# Shaping a minibinder against a pyrophosphokinase

The target is 2-amino-4-hydroxy-6-hydroxymethyldihydropteridine pyrophosphokinase from Acanthopleuribacteraceae.

Target sequence: MAPNQNQVAVGLGSNLHNRFDFLVQAAEALCALPFLREPQFSPIYETAAVDCPDPRPFLNAAACFLCHEHPEVLLTALQGIEQQLDRRRPYRNAPRTIDLDLLLFGNRKIETPRLQVPHPRFHLRLFVTTPLAQIAPDRRHPDLNCTLAELDQHLRQTQQDANPSPTLHTRQWSRTFH

Starting binder, 69 residues: SDERERFIAQVFINVIEKAKENGNPFSPDVLRYFIEYLEQFGGSEETKEVVEKLRKIYEEEVKKEEENQ

Predicted complex (target, then binder):
Amino acid sequence: MAPNQNQVAVGLGSNLHNRFDFLVQAAEALCALPFLREPQFSPIYETAAVDCPDPRPFLNAAACFLCHEHPEVLLTALQGIEQQLDRRRPYRNAPRTIDLDLLLFGNRKIETPRLQVPHPRFHLRLFVTTPLAQIAPDRRHPDLNCTLAELDQHLRQTQQDANPSPTLHTRQWSRTFH
Amino acid sequence: SDERERFIAQVFINVIEKAKENGNPFSPDVLRYFIEYLEQFGGSEETKEVVEKLRKIYEEEVKKEEENQ
Repeated sequence: MAPNQNQVAVGLGSNLHNRFDFLVQAAEALCALPFLREPQFSPIYETAAVDCPDPRPFLNAAACFLCHEHPEVLLTALQGIEQQLDRRRPYRNAPRTIDLDLLLFGNRKIETPRLQVPHPRFHLRLFVTTPLAQIAPDRRHPDLNCTLAELDQHLRQTQQDANPSPTLHTRQWSRTFH
Repeated sequence: SDERERFIAQVFINVIEKAKENGNPFSPDVLRYFIEYLEQFGGSEETKEVVEKLRKIYEEEVKKEEENQ
């Protein structure tokens, strides 16, 4: 039996030299998945690295879809895309080429060893909330009784140095993902 | 372009193999969607090789469903 459709949100991030190309390749792979429909991609933002071995700034974006599969299937697909893009790692434990995070899966709350949804820390991170609020401002966080726009505004108003403000990098991706 | 097609094909086989390794293989219906997506391209040699691998996985999963009836 196929699962019901769920609105899902995915975070994307990379801080490598060719970080923009990795974001584009990840977006293309996401759009090719047969169980994800109606893609929406945020603008791309640049965010300073905090507490990272590599001090290069990140590019971050968010994407929303309608998902026709179970959360574990989507997680596996995200991990598969990360792994495919990561094959360029120069040594074991090298930094990842790209991070793909499952942020929201409908209004569901999932806590298993493999999967935590809503993502347990995205509500604390402007580099996630800022792009996500651009494409889903009225979406509600299942735990926090607020919209994503309200969450982003709150973080901006209470922001500390440990949560640096993202700056707009690319308003439109150079390709259309439909 | 052929480069994009090859990349997508490699992503698909990696995703499908990882799902199988995790004990959550895709259903035959979903596997068929993966295959049909790749077949809509003109088909580089590398993409055709991936499609052949996916068809073998598809046949294996169909067989498992038939054995469970």

Every structure and binding outcome here is a computed prediction, and none has been measured.

## Helix 1 and the target's helices

The first mutant is V15I, in the binder's first helix. The starting design cannot be placed reliably on the target, so V15 has no known partners. Our calculations indicate that V15I strongly favors complex formation, and it becomes the incumbent, the design that later mutants build on and must beat. I15 rests against the target's A77 and G80. Alanine and glycine leave room on a helix surface, and isoleucine's extra carbon probably helps fill it.

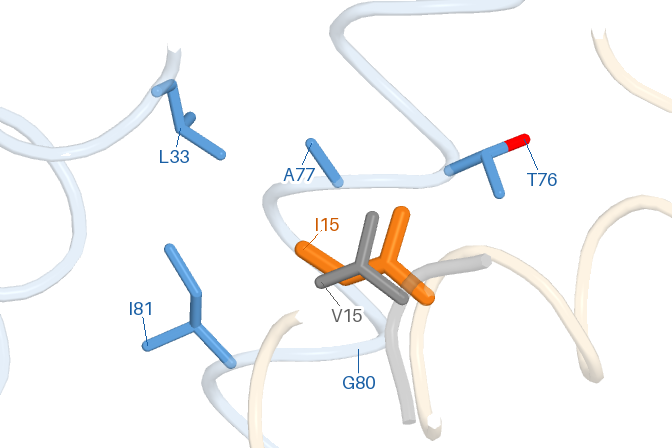
V15I beside target L33, T76, A77, G80 and I81, with the old side chain in gray, the new one in orange and target residues in blue. Throughout, dashed lines are the polar contacts of just the one model drawn; only those that persist from model to model count as bonds in the text.

Next is I8M, replacing an isoleucine that lies against target A29 and A32. Here is the call: predicted binding is down, and I8 stays. Methionine keeps only A29, and binder F7 and V11 both lose their contact with that alanine. Binder K18 gains target G80 and binder N22 hydrogen-bonds to target T76, apparently without making up the difference. A compact, branched side chain seems to cover this alanine patch better than a long, flexible one.

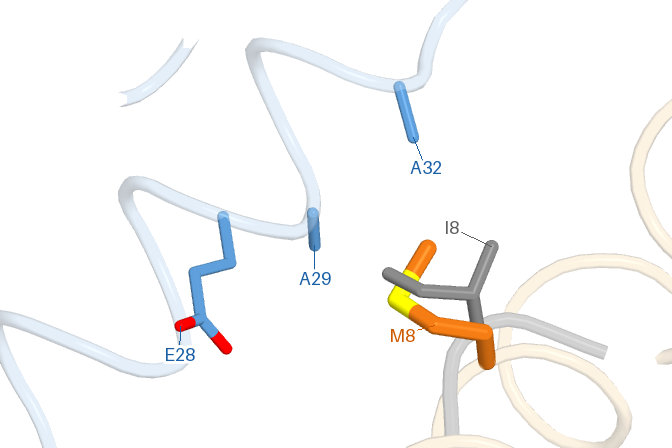
I8M with target E28, A29 and A32.

F12V swaps out a ring that sits on target A32. The way I read the prediction, it is a large loss for binding, so F12 remains. Valine makes no lasting contact with the target, and binder F7 and I8 come away from target A29. Valine is hydrophobic too, but it probably lacks the reach, and the neighboring contacts suffer with it.

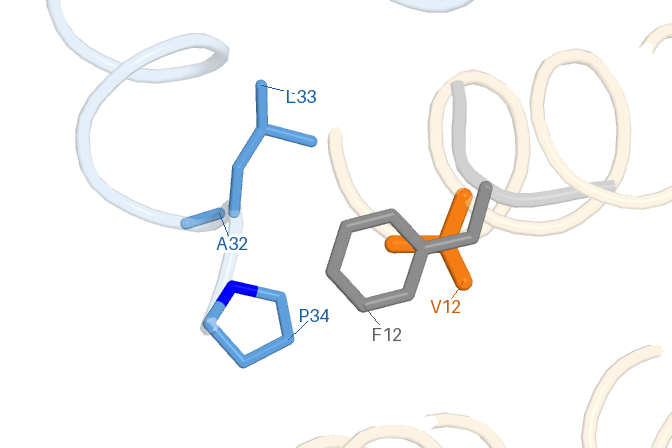
F12V with target A32, L33 and P34.

K18V changes a lysine that lies along target T76 and Q79. Relative to the incumbent, modelled binding improves, and K18V joins V15I in the new incumbent. Valine keeps T76 and gives up Q79, so the gain does not come from added contacts. One possibility is that a small, rigid side chain meets the threonine at less cost than a mobile, charged one.

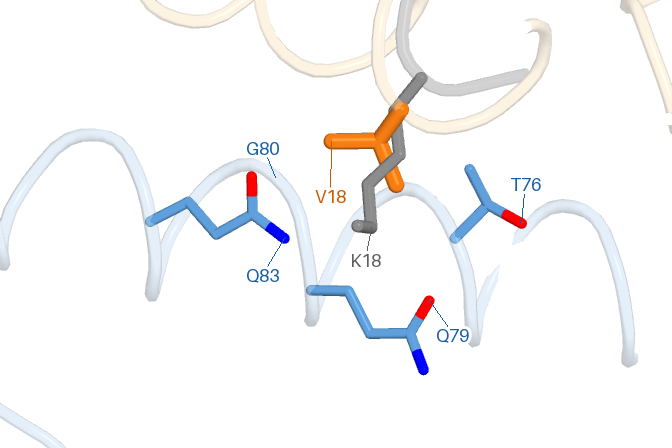
K18V with target T76, Q79, G80 and Q83.

## Around the target's A29, Q79 and Q84

F7K puts lysine in place of a phenylalanine that touches target Q25, A29 and L85. Our calculations indicate that it strongly disfavors complex formation, and it is dropped. The mutant no longer settles into a dependable position on the target. Lysine's narrow chain and charged tip are likely a poor replacement for a broad nonpolar ring against alanine and leucine.

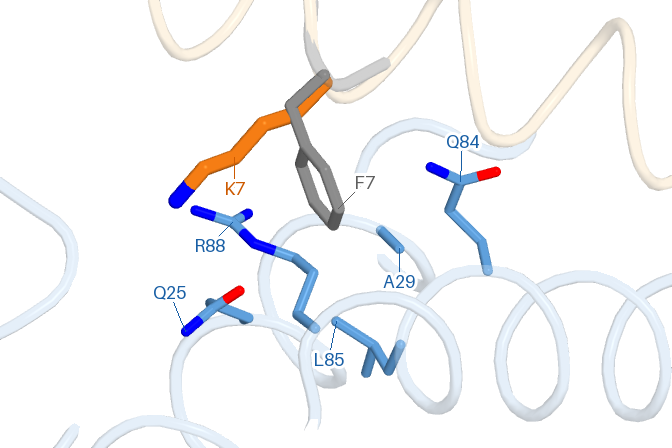
F7K, overlaid on the earlier design's pose, with target Q25, A29, Q84, L85 and R88.

One helical turn along, V11P replaces a valine in contact with target A29 and Q84. The call on this one: predicted binding is sharply down, and V11 stays. Again the model cannot place the binder with any certainty. Proline lacks the backbone NH that a helix needs for hydrogen bonding, so it may distort helix 1 as well as removing valine's fit.

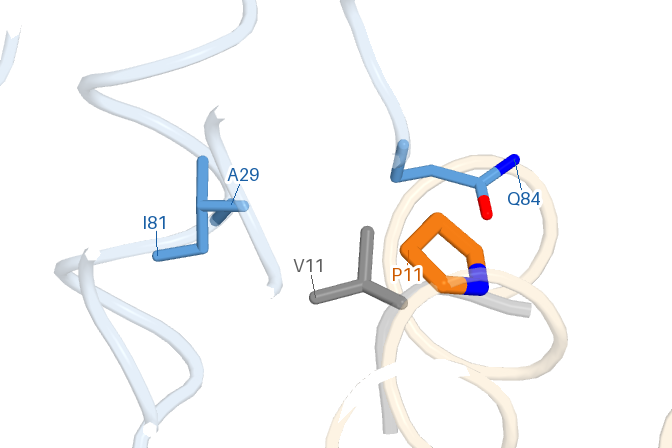
V11P, overlaid on the earlier design's pose, with target A29, I81 and Q84.

N22K alters the far end of helix 1, where asparagine only brushes target T76, Q79 and R114. As I see it, this is a predicted loss for binding, and the incumbent holds. Lysine grazes Q79 and R114 and no longer meets T76. Bringing a positive charge near an arginine could be the cost, though such faint contacts make that a tentative explanation.

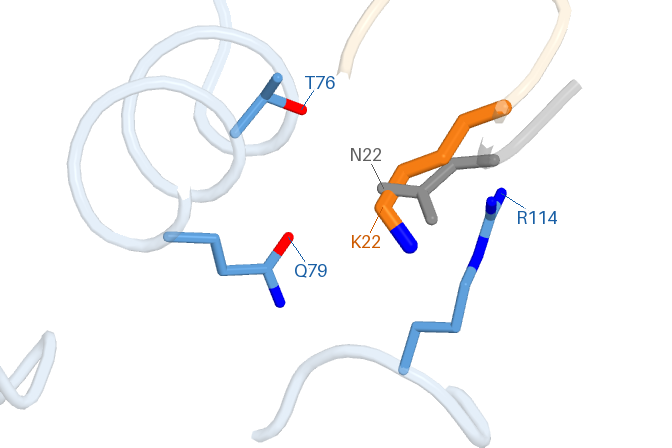
N22K with target T76, Q79 and R114.

Q10G removes a side chain that makes only glancing contact with target Q84. Against the incumbent, computed binding deteriorates, so Q10 is kept. Glycine still skims Q84, and binder F7 and N14 even gain contact with it. The contacts do not explain the drop. Glycine's flexibility, which tends to destabilize helices, is a plausible cause.

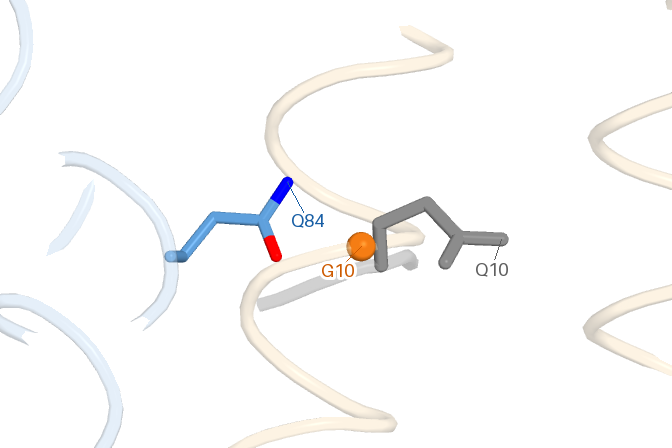
Q10G with target Q84.

V11A trims the valine that meets target A29 and Q84. The calculations indicate that it strongly disfavors complex formation, and it is set aside. Alanine loses A29 and hardly reaches Q84, although binder F7 picks up that glutamine. Since alanine suits helices well, backbone disruption cannot easily account for both this result and the proline one. The position appears to need valine's branched bulk.

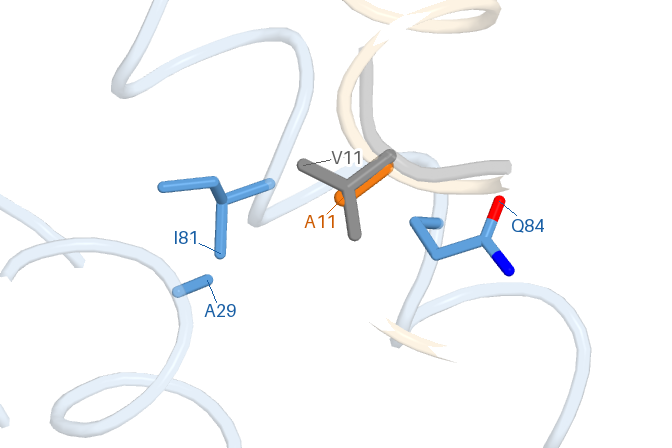
V11A with target A29, I81 and Q84.

## The patch around the target's A32 and P34

F12Y adds a hydroxyl to the ring that rests on target A32. Here the call is that predicted binding is down, and F12 stays. Tyrosine hydrogen-bonds to the backbone of A32 in place of the nonpolar contact. Binder N14 also gains target Q84, and binder V18 gains target Q79 and Q83, so a longer set of contacts need not mean a better design. Taken with the larger loss for valine, this suggests that position 12 wants a large side chain that is nonpolar to its tip.

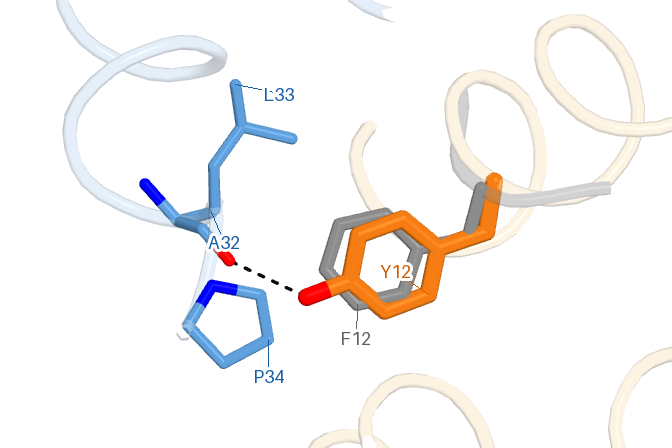
F12Y with target A32, L33 and P34.

F7V returns to the phenylalanine lying across target Q25, A29 and L85. To my eye, the prediction is a heavy loss for binding, and F7 is retained. As with lysine, no trustworthy bound arrangement emerges. Valine is uncharged, so charge alone cannot explain both results. The size and flat surface of the ring probably matter most.

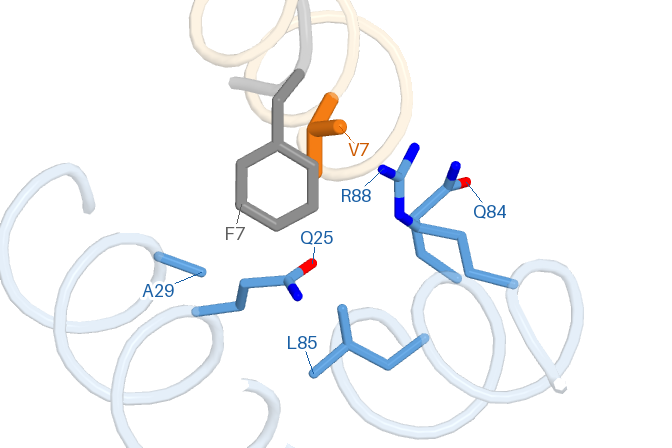
F7V with target Q25, A29, Q84, L85 and R88.

Y37R takes us to the binder's second helix, where tyrosine leans on target A32. Relative to the incumbent, modelled binding improves greatly, and Y37R is carried forward with V15I and K18V. Arginine hydrogen-bonds to the backbone of A32 and lies against target P34, while binder F12 gains target L33. Backbone carbonyls at the end of a helix are often free to accept hydrogen bonds, and arginine seems well built to reach one while resting its chain on the proline. Tyrosine 12 also bonded to A32's backbone, so where the donor comes from appears to matter.

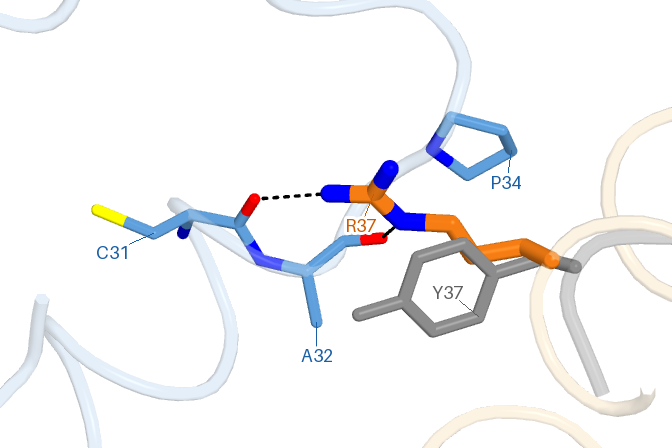
Y37R with target C31, A32 and P34.

V30L enlarges a helix 2 residue that lightly touches target E69 and V73. Our calculations indicate that it strongly disfavors complex formation, so V30 stays. Leucine presses against target F35 and E69, but binder F12 and F34 both lose target L33. Binder N14 trades its hydrogen bond to the backbone of target G80 for one to Q84, and now lies against both residues. The extra bulk probably nudges the whole binder out of its better seat.

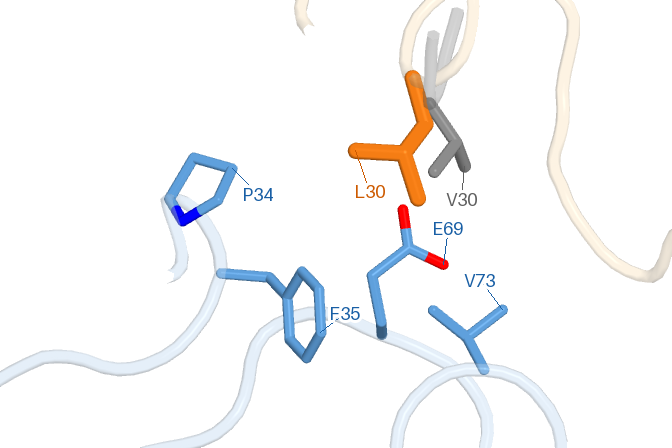
V30L with target P34, F35, E69 and V73.

Y33A cuts back a tyrosine that lies on target P34. The call for Y33A: predicted binding is flat, and the incumbent keeps its tyrosine. Alanine still touches P34, which suggests that the part of the side chain nearest the backbone provides the useful contact.

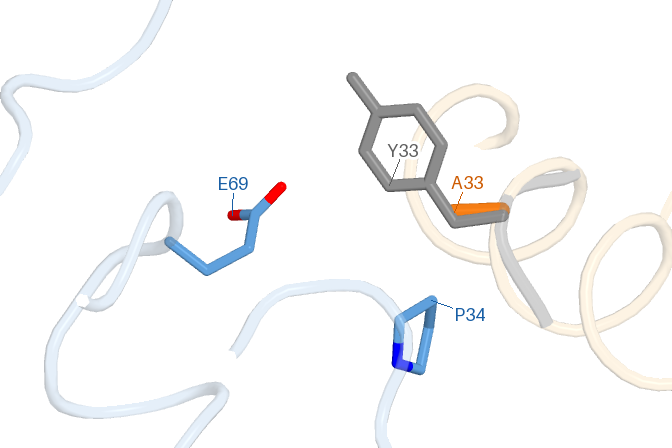
Y33A with target P34 and E69.

## The binder's helix ends and connecting loop

E5S changes a glutamate near the start of helix 1 that has no consistent contact with the target. The way I see it, this is a predicted non-event for binding, and E5 remains. Serine finds no steady partner either, which likely explains why losing the charge matters so little.

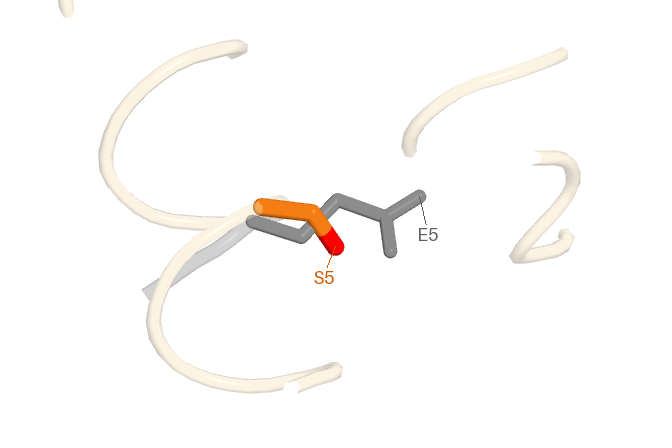
E5S, with no target residue close enough to be drawn.

N24V lies in the loop between helices 1 and 2, where asparagine just grazes target E72. Compared with the incumbent, computed binding deteriorates, and N24 is kept. Valine sits against target E72 and V73. Binder F7 and Q10 gain target Q84, and binder V30 gains target F35. However, binder F12, F34 and R37 lose their nonpolar contacts with target L33, F35 and P34, respectively. Asparagine accommodates turn geometries that valine resists, so a reshaped loop may be shifting both helices.

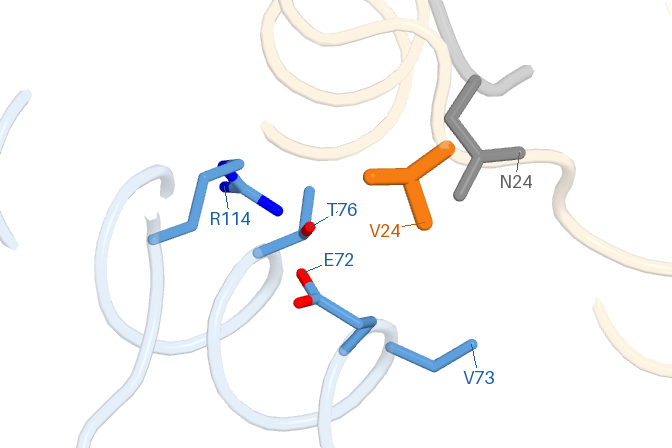
N24V with target E72, V73, T76 and R114.

F41Y adds a hydroxyl to a helix 2 ring in slight contact with target A32. Our calculations indicate that it is about neutral toward complex formation, and it is not adopted. Tyrosine touches A32 just as lightly. Unlike the ring at position 12, this one seems peripheral enough to tolerate a polar tip.

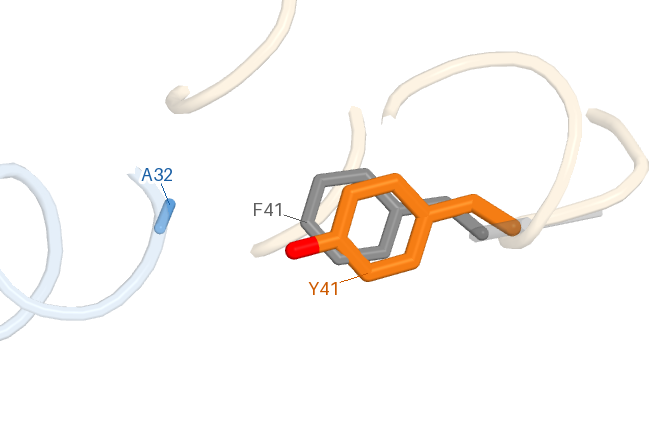
F41Y with target A32.

## The whole interface

The best design overall carries V15I, K18V and Y37R. It is predicted to bind far better than the start, and its modelled interface is a confident one.

Final sequence: SDERERFIAQVFINIIEVAKENGNPFSPDVLRYFIERLEQFGGSEETKEVVEKLRKIYEEEVKKEEENQ

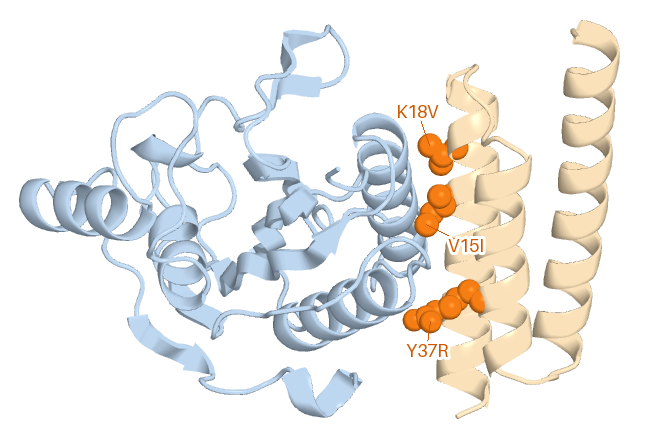
The final complex, with the target in pale blue, the binder in pale orange and the side chains that differ from the start as orange spheres.

The predictions favor a nonpolar stripe along the binder's first helix, matched to a target surface rich in small residues. Position 7 wants a broad ring, which in the final design touches target Q25, A29, L85 and R88. Branched I8 and V11 cover target A29, F12 meets target A32 and L33, and I15 fills the space over target A77 and G80. At position 18, valine is preferred to lysine against target T76.

Polar groups sit alongside that stripe. Binder R37, the best supported of them, bonds to the backbone of target A32 and rests on P34. Binder N14 bonds to target R87 and the backbone of G80, and binder N22 to target Q79. The model also puts binder R4 on target E28, binder F26 on target V73 and T76, and binder F34 across target L33, P34 and F35. Positions 4, 14, 26 and 34 were never varied, so their importance is untested.

Positions 5, 33 and 41 each tolerate the substitution tried. Elsewhere, the predictions argue against shrinking binder residues 7, 11 or 12, putting methionine at 8, adding a hydroxyl at 12 or a positive charge at 22, and introducing glycine or proline into the middle of helix 1. They also disfavor leucine at 30 and valine at 24, where new local contacts come at the expense of the hold on the target's L33–F35 loop.